Scientist: The target is 8-oxo-dGTP diphosphatase from Planctomycetota: MPATIAAVAIARTGPSGRPEWLVAQRLPAATFGGFWEWPGGKVEPGESGAQAAARELFEEVGVRVAALDLRPVGTPLHAGPIVLELFWTMAPRDAAPRAIGCAQVRWVQASELVGLTFPPANAPLTERIVALDRLITS

The starting design is a 69-residue minibinder: MPRFVGLLVNGYVYVYDTETKKIVEVFPLEDVEDEETVETEEGEVVDVNPDTGLSDEEIFEALVLAHYE

Co-folded model of the target and the binder:
């Protein structure tokens, strides 16, 4: 059973000047296939949560971020013995996400998140990203 | 309590196996006839959102497990 899960939200400044957030669509054959999610996965032995988030981001969409640049978004969520951590950073200026471990990738404004279907494990993460977006936009 | 129950979360019904404590199927709510039952792929009719006694925490744990296995 996993003890810790790490997820990551990266942002860019979109053409309108507003932040856009990277979301990935789960592979059709996976549990919750076709749902949208924040990239992430299990923390491996010897990793911090930030290190796992950076690794999972690269594996799923091919974007490299430094674990040291990742900032927590709120406190860890608890699901019984499972801990879910959320991190964020600005995407590298030249980030070019690709669908490597997922069905597709999208850059979306926070206002578009309500129109996407997320698995319930990600609903509280999405709420946190919406709140963060308001802080960085104000 | 029946072995399988349907948990209604944000417009989806998650079929929970009370023996394994795992989510085994997911349906959009529009697939649920009269919003009270759903039929599984194997043909089993499962009550949606019965009073299971499960806490919100137990439900969330099952949903996290199903997502990240």
């Amino acid at each position: 059973m996993p003890a810790t899960i790490a997820a990551v939200a990266i942002a860019r400044t979109g053409p309108s000047g507003r932040p856009e957030w990277l979301v990935a669509q789960r592979l059709p054959a996976a549990t919750f296939g076709g749902f949208w999610e924040w990239p992430g996965g299990k923390v491996e032995p010897g990793e911090s949560g930030a290190q796992a988030a950076a690794r999972e981001l690269f594996e799923e969409v091919g974007v490299r971020v430094a674990a040291l640049d990742l900032r927590p978004v709120g406190t860890p969520l608890h699901a019984g013995p499972i801990v879910l951590e959320l991190f964020w950073t600005m995407a590298p200026r030249d980030a070019a996400p690709r669908a490597i471990g997922c069905a597709q990738v999208r850059w979306v404004q926070a206002s578009e998140l309500v129109g996407l279907t997320f698995p319930p494990a990600n609903a509280p993460l999405t709420e946190r990203i919406v709140a963060l977006d308001r802080l960085i936009t104000s | 309590m029946p072995r399988f129950v349907g948990l209604l979360v944000n417009g989806y019904v998650y079929v929970y196996d009370t023996e394994t404590k795992k989510i085994v199927e997911v349906f959009p709510l529009e697939d649920v006839e009269d919003e009270e039952t759903v039929e599984t792929e194997e043909g089993e009719v499962v009550d949606v959102n019965p009073d299971t006694g499960l806490s919100d925490e137990e439900i969330f744990e099952a949903l996290v497990l199903a997502h990240y296995e």

Where do they meet?

Colleague: The binder's helix lies against target Ala79, Ile82 and the stretch from Pro119 to Pro124, reaching the polar Arg26 and Glu37. Its strands cover target Phe32, Phe35 and Pro120. All structures and outcomes here are computed, not measured. Each design is compared with the parent, meaning the best design so far.

Scientist: What happens with F60L, V64Y and Y68W together?

Colleague: A large predicted loss. In the parent, these helix positions touch target residues including Ala79, Ile82 and Leu84, but the variant cannot be placed with confidence. The bigger rings may crowd the site, though no single substitution can be blamed.

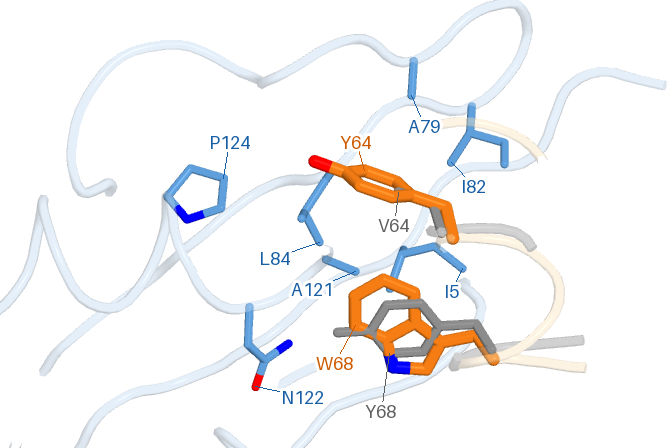
Y68W and V64Y near target Ile5, Ile82 and Leu84, with old side chains gray, new ones orange and target residues blue. The close-ups each come from a single predicted structure, whose polar contacts are dashed; the text follows the consensus of the predictions, so the two can differ.

Scientist: And F60L alone?

Colleague: Essentially no predicted change, so the parent stays. Binder Phe60 touches target Ala79, Ala121 and Pro124. Leucine keeps only Ala79, while binder Glu57 gains a hydrogen bond to the backbone of target Gly80. The previous loss therefore probably involves position 64 or 68.

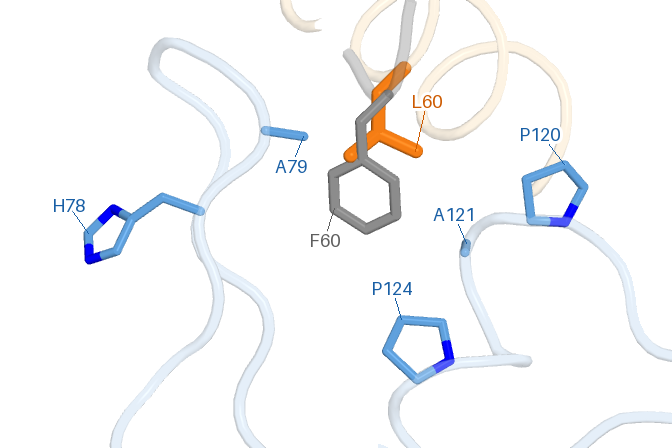
F60L beside target Ala79, Ala121 and Pro124.

Scientist: How about E61H, Y68F and E69D?

Colleague: That set gives a predicted loss. Binder His61 touches more of the target, and binder Asp69 forms a salt bridge with target Lys42. However, phenylalanine at 68 lacks tyrosine's hydroxyl, and loses the hydrogen bond to target Asn122 and the contact with Gly41. That may outweigh the additions.

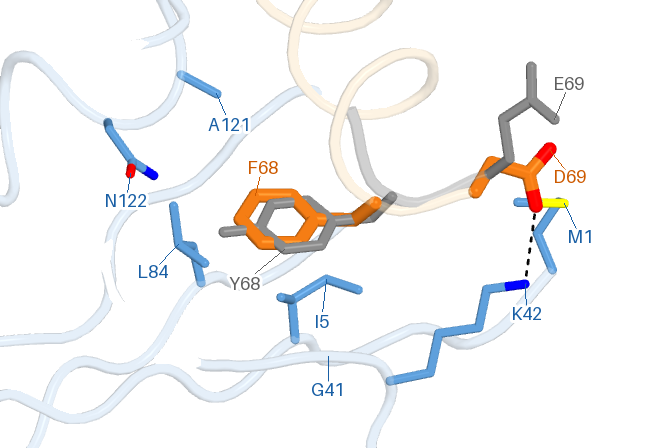
Y68F and E69D with target Gly41, Lys42 and Asn122.

Scientist: What does H67G do?

Colleague: It brings a large predicted loss. Binder His67 hydrogen-bonds to target Arg26 and Glu37 while nestling among Phe32, Pro119, Ala121 and Asn122. Glycine has no side chain to do this and also tends to destabilize helices, which may explain why no reliable pose emerges.

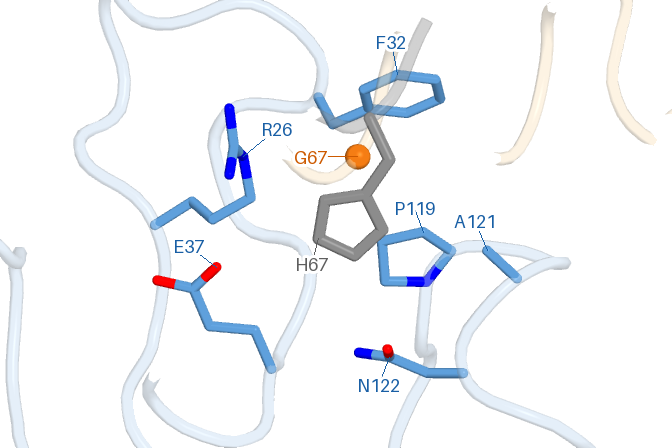
H67G among target Arg26, Glu37 and Pro119.

Scientist: What about L63F?

Colleague: A predicted gain, and this design becomes the parent. Both side chains rest on target Pro120, and binder Tyr14 now also reaches target Phe35. Aromatic faces stack well against proline rings, so a better fit to the same partner is a plausible reason.

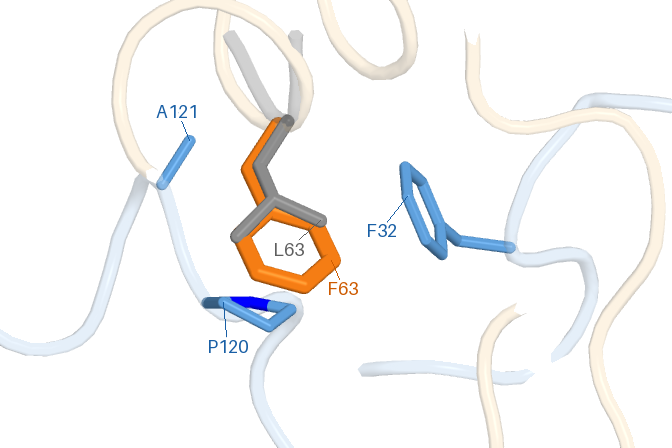
L63F near target Phe32, Pro120 and Ala121.

Scientist: How do Y14K, E61S and E69D fare?

Colleague: They produce a large predicted loss, with no dependable placement. The parent's Tyr14 lies against target Phe32, Phe35 and Pro120, its Glu61 touches target Ala79, and its Glu69 pairs with target Lys42. A charged lysine probably suits that nonpolar patch poorly, but its effect is not isolated.

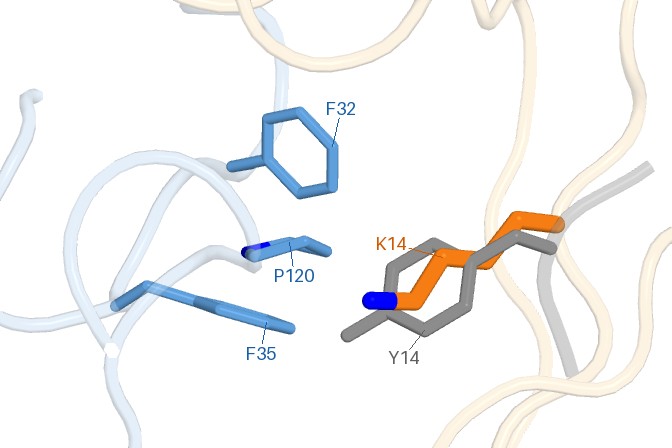
Y14K beside target Phe32, Phe35 and Pro120.

Scientist: And V9I, Y12D and L65H?

Colleague: The predicted loss is large here too. In the parent, Val9 grazes target Pro120, Tyr12 covers target Phe35 and Thr117, and Leu65 meets target Ile82. The variant's pose is uncertain, so I can only infer that more polar residues at 12 and 65 are poor replacements for that packing.

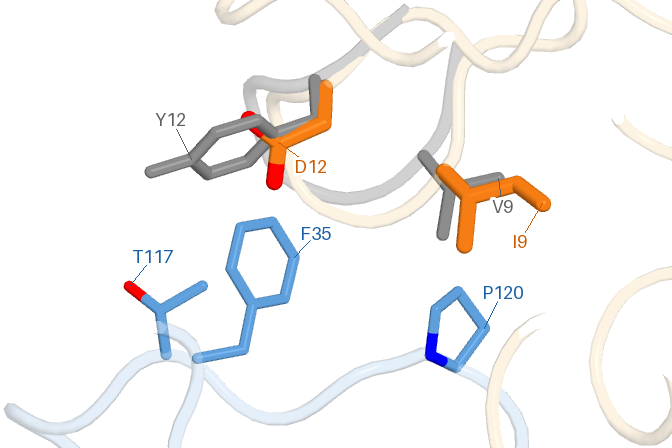
Y12D and V9I, laid onto the parent's pose, near target Phe35, Thr117 and Pro120.

Scientist: What comes of V26I?

Colleague: A predicted gain, so it joins L63F in the parent. Binder residue 26 sits on a strand and touches target Phe32 before and after. Isoleucine keeps the branched shape that strands favor, and its extra carbon may fill the space better. Elsewhere, binder Phe63 picks up target Ala121, while binder Tyr14 loses target Phe35.

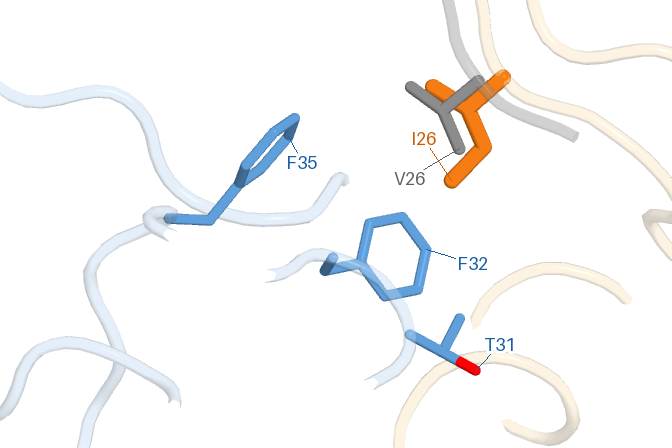
V26I near target Thr31, Phe32 and Phe35.

Scientist: What does Y68W do by itself?

Colleague: It gives a predicted loss. Tryptophan still touches target Ile5 and Leu84 and adds Ala121, but gives up Gly41 and the hydrogen bond to Asn122. Binder His67 bonds to target Asn122 instead, while losing some packing. The larger ring seems to disturb this polar corner.

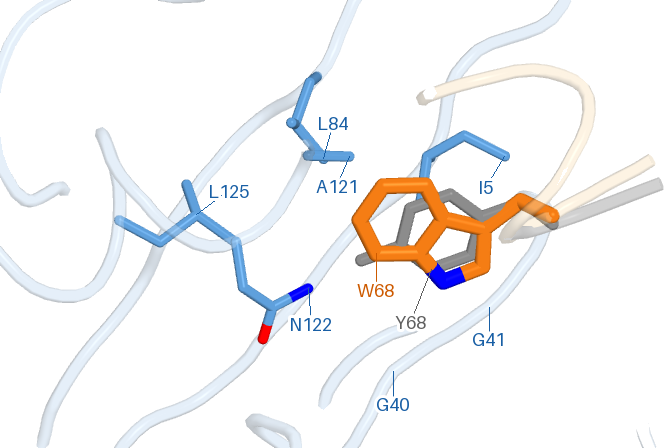
Y68W among target Ile5, Leu84 and Asn122.

Scientist: Suppose the substitutions are Y12S, Y14Q and F63M.

Colleague: Then there is a large predicted loss. Binder Ser12 loses target Thr117 and only brushes Phe35. Binder Gln14 keeps target Phe32 but not Pro120, and binder Met63 keeps target Pro120 but not Ala121. Removing the rings together apparently costs more than a new hydrogen bond from binder Asn10 to the backbone of target Phe118 repays.

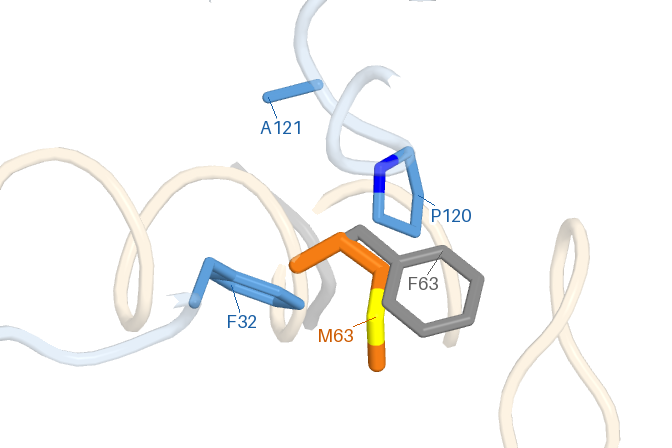
F63M beside target Phe32, Pro120 and Ala121.

Scientist: How does F60D compare with the parent?

Colleague: It is predicted to be about level and is not kept. Binder Phe60 spans target Leu77, His78, Ala79, Ala121 and Pro124, whereas aspartate touches only Ala79. Binder Glu61 shifts onto target Pro81 and Ile82, perhaps compensating. With leucine also tolerated, the ring seems to matter less than its contacts suggest.

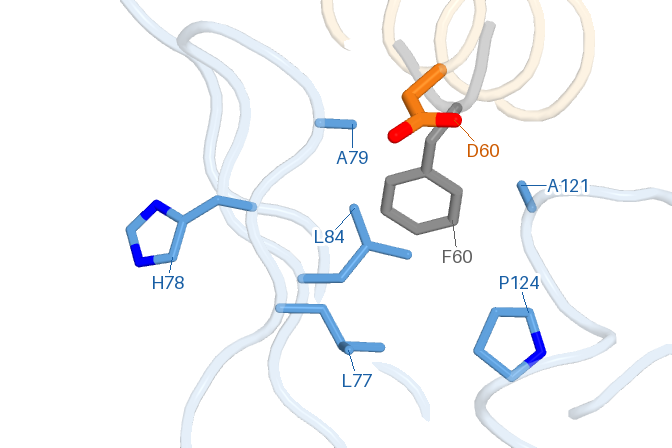
F60D near target Leu77, Ala79 and Pro124.

Scientist: And H67Y?

Colleague: A large predicted loss. Tyrosine keeps a hydrogen bond to target Glu37 and packs extensively, but the side-chain and backbone hydrogen bonds to target Arg26 give way to simple contact. The longer side chain probably cannot satisfy the same polar geometry.

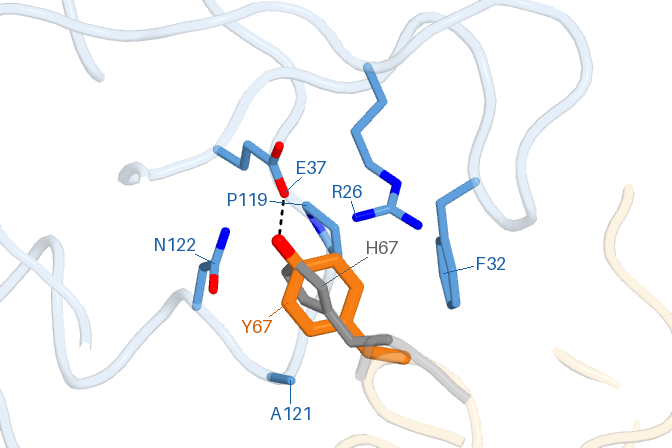
H67Y among target Arg26, Phe32 and Glu37.

Scientist: What about V9L, A66Q and Y68W?

Colleague: Together they cause a large predicted loss. Binder Leu9 stays on target Pro120, position 66 trades target Phe32 for Thr31, and binder Trp68 again lacks the bond to target Asn122. This is worse than Y68W alone on the same parent, suggesting that one or both companions add to the cost.

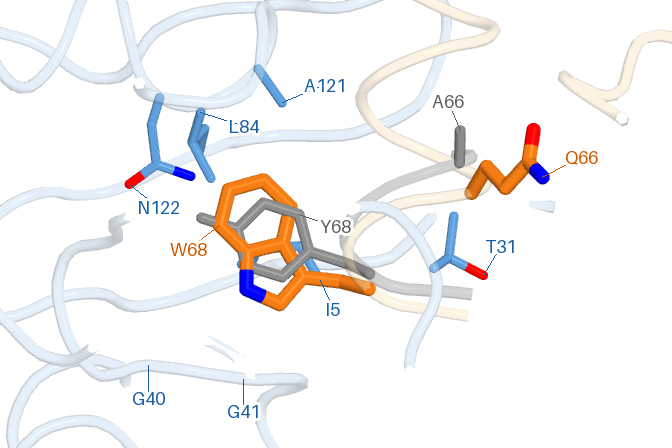
Y68W and A66Q with target Ile5, Thr31 and Asn122.

Scientist: What follows from F27I, V45I and H67Q?

Colleague: A predicted gain, and all three enter the parent. Binder Gln67 keeps its backbone hydrogen bond to target Arg26 and the bond to Glu37. It loses histidine's side-chain bond to target Arg26 but gains one to Asn122. A flexible amide that both donates and accepts may suit this cluster. Binder positions 27 and 45 make no lasting target contact before or after, yet could act through the fold, so glutamine cannot take sole credit.

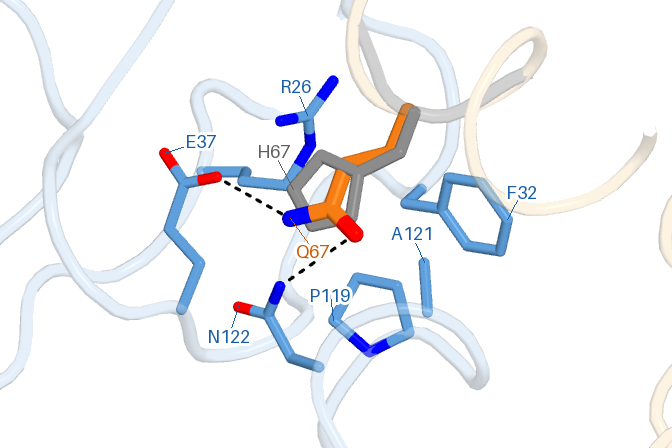
H67Q among target Arg26, Glu37 and Asn122.

Scientist: How does Y12F do?

Colleague: The prediction is essentially unchanged, and the parent keeps tyrosine. Either ring lies against target Phe35 and Thr117, so the hydroxyl appears dispensable here.

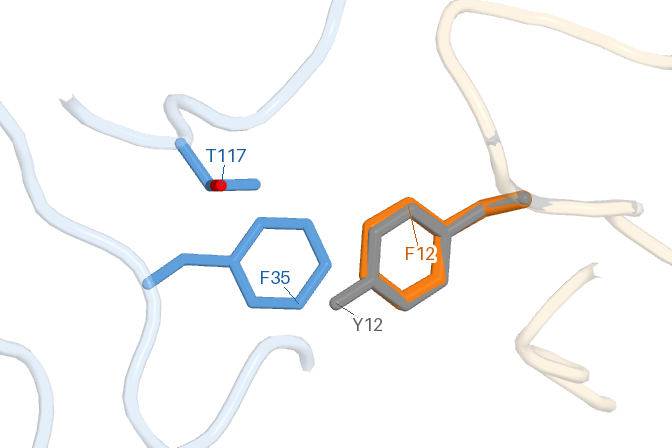
Y12F beside target Phe35 and Thr117.

Scientist: And Y68W, now that binder Gln67 is next to it?

Colleague: That is a large predicted loss. The parent's Tyr68 touches target Ile5 and Leu84 and hydrogen-bonds to Asn122, while the tryptophan design has no trustworthy pose. The penalty is greater than it is beside histidine, so the surrounding binder sequence seems to affect its size.

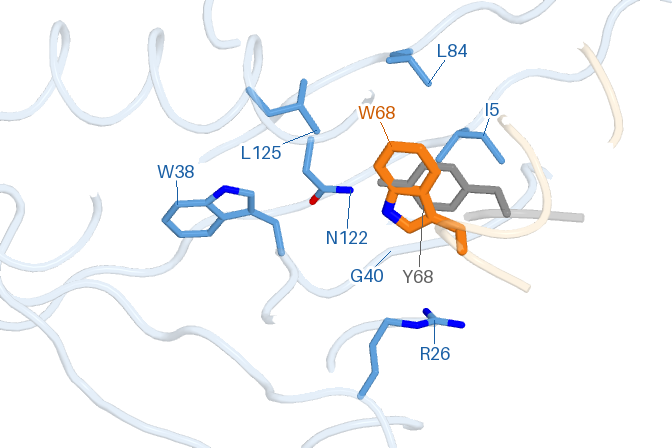
Y68W near target Ile5, Leu84 and Asn122.

Scientist: Which design is best overall?

Colleague: The one carrying V26I, F27I, V45I, L63F and H67Q. It shows a large predicted gain over the start, with a confidently modelled interface.

Its sequence is: MPRFVGLLVNGYVYVYDTETKKIVEIIPLEDVEDEETVETEEGEIVDVNPDTGLSDEEIFEAFVLAQYE

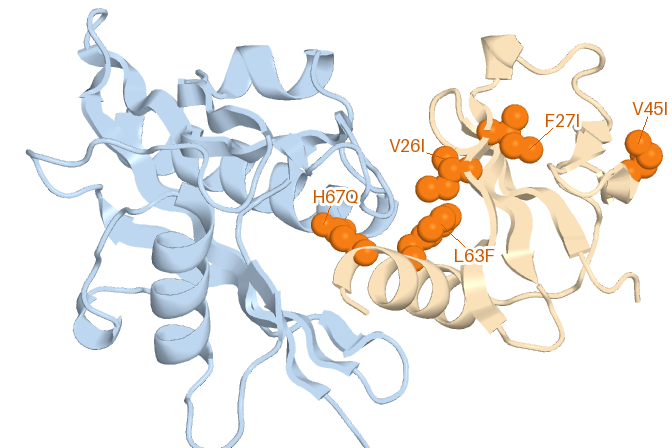
The whole final complex, with the target pale blue, the binder pale orange and side chains that differ from the start as orange spheres.

Scientist: So what does this target want from a binder?

Colleague: The predictions favor a precise polar fit at the end of the binder's helix. Position 67 does well with glutamine or histidine, bonding to target Arg26 and Glu37. Position 68 does best with tyrosine, which combines packing against target Ile5 and Leu84 with a hydrogen bond to Asn122.

They also favor nonpolar cover for target Pro120, Phe32 and Phe35: phenylalanine at binder position 63, isoleucine at 26 and probably aromatic rings at 12 and 14. Binder Val64 and Leu65 against target Ile82, and binder Ala66 against target Phe32, are reasonable to keep, though none is changed alone. Binder position 60 tolerates both leucine and aspartate.

The predictions disfavor glycine or tyrosine at 67, tryptophan at 68, and combinations that drop the hydroxyl at 68 or put polar, nonaromatic side chains at 12 and 14.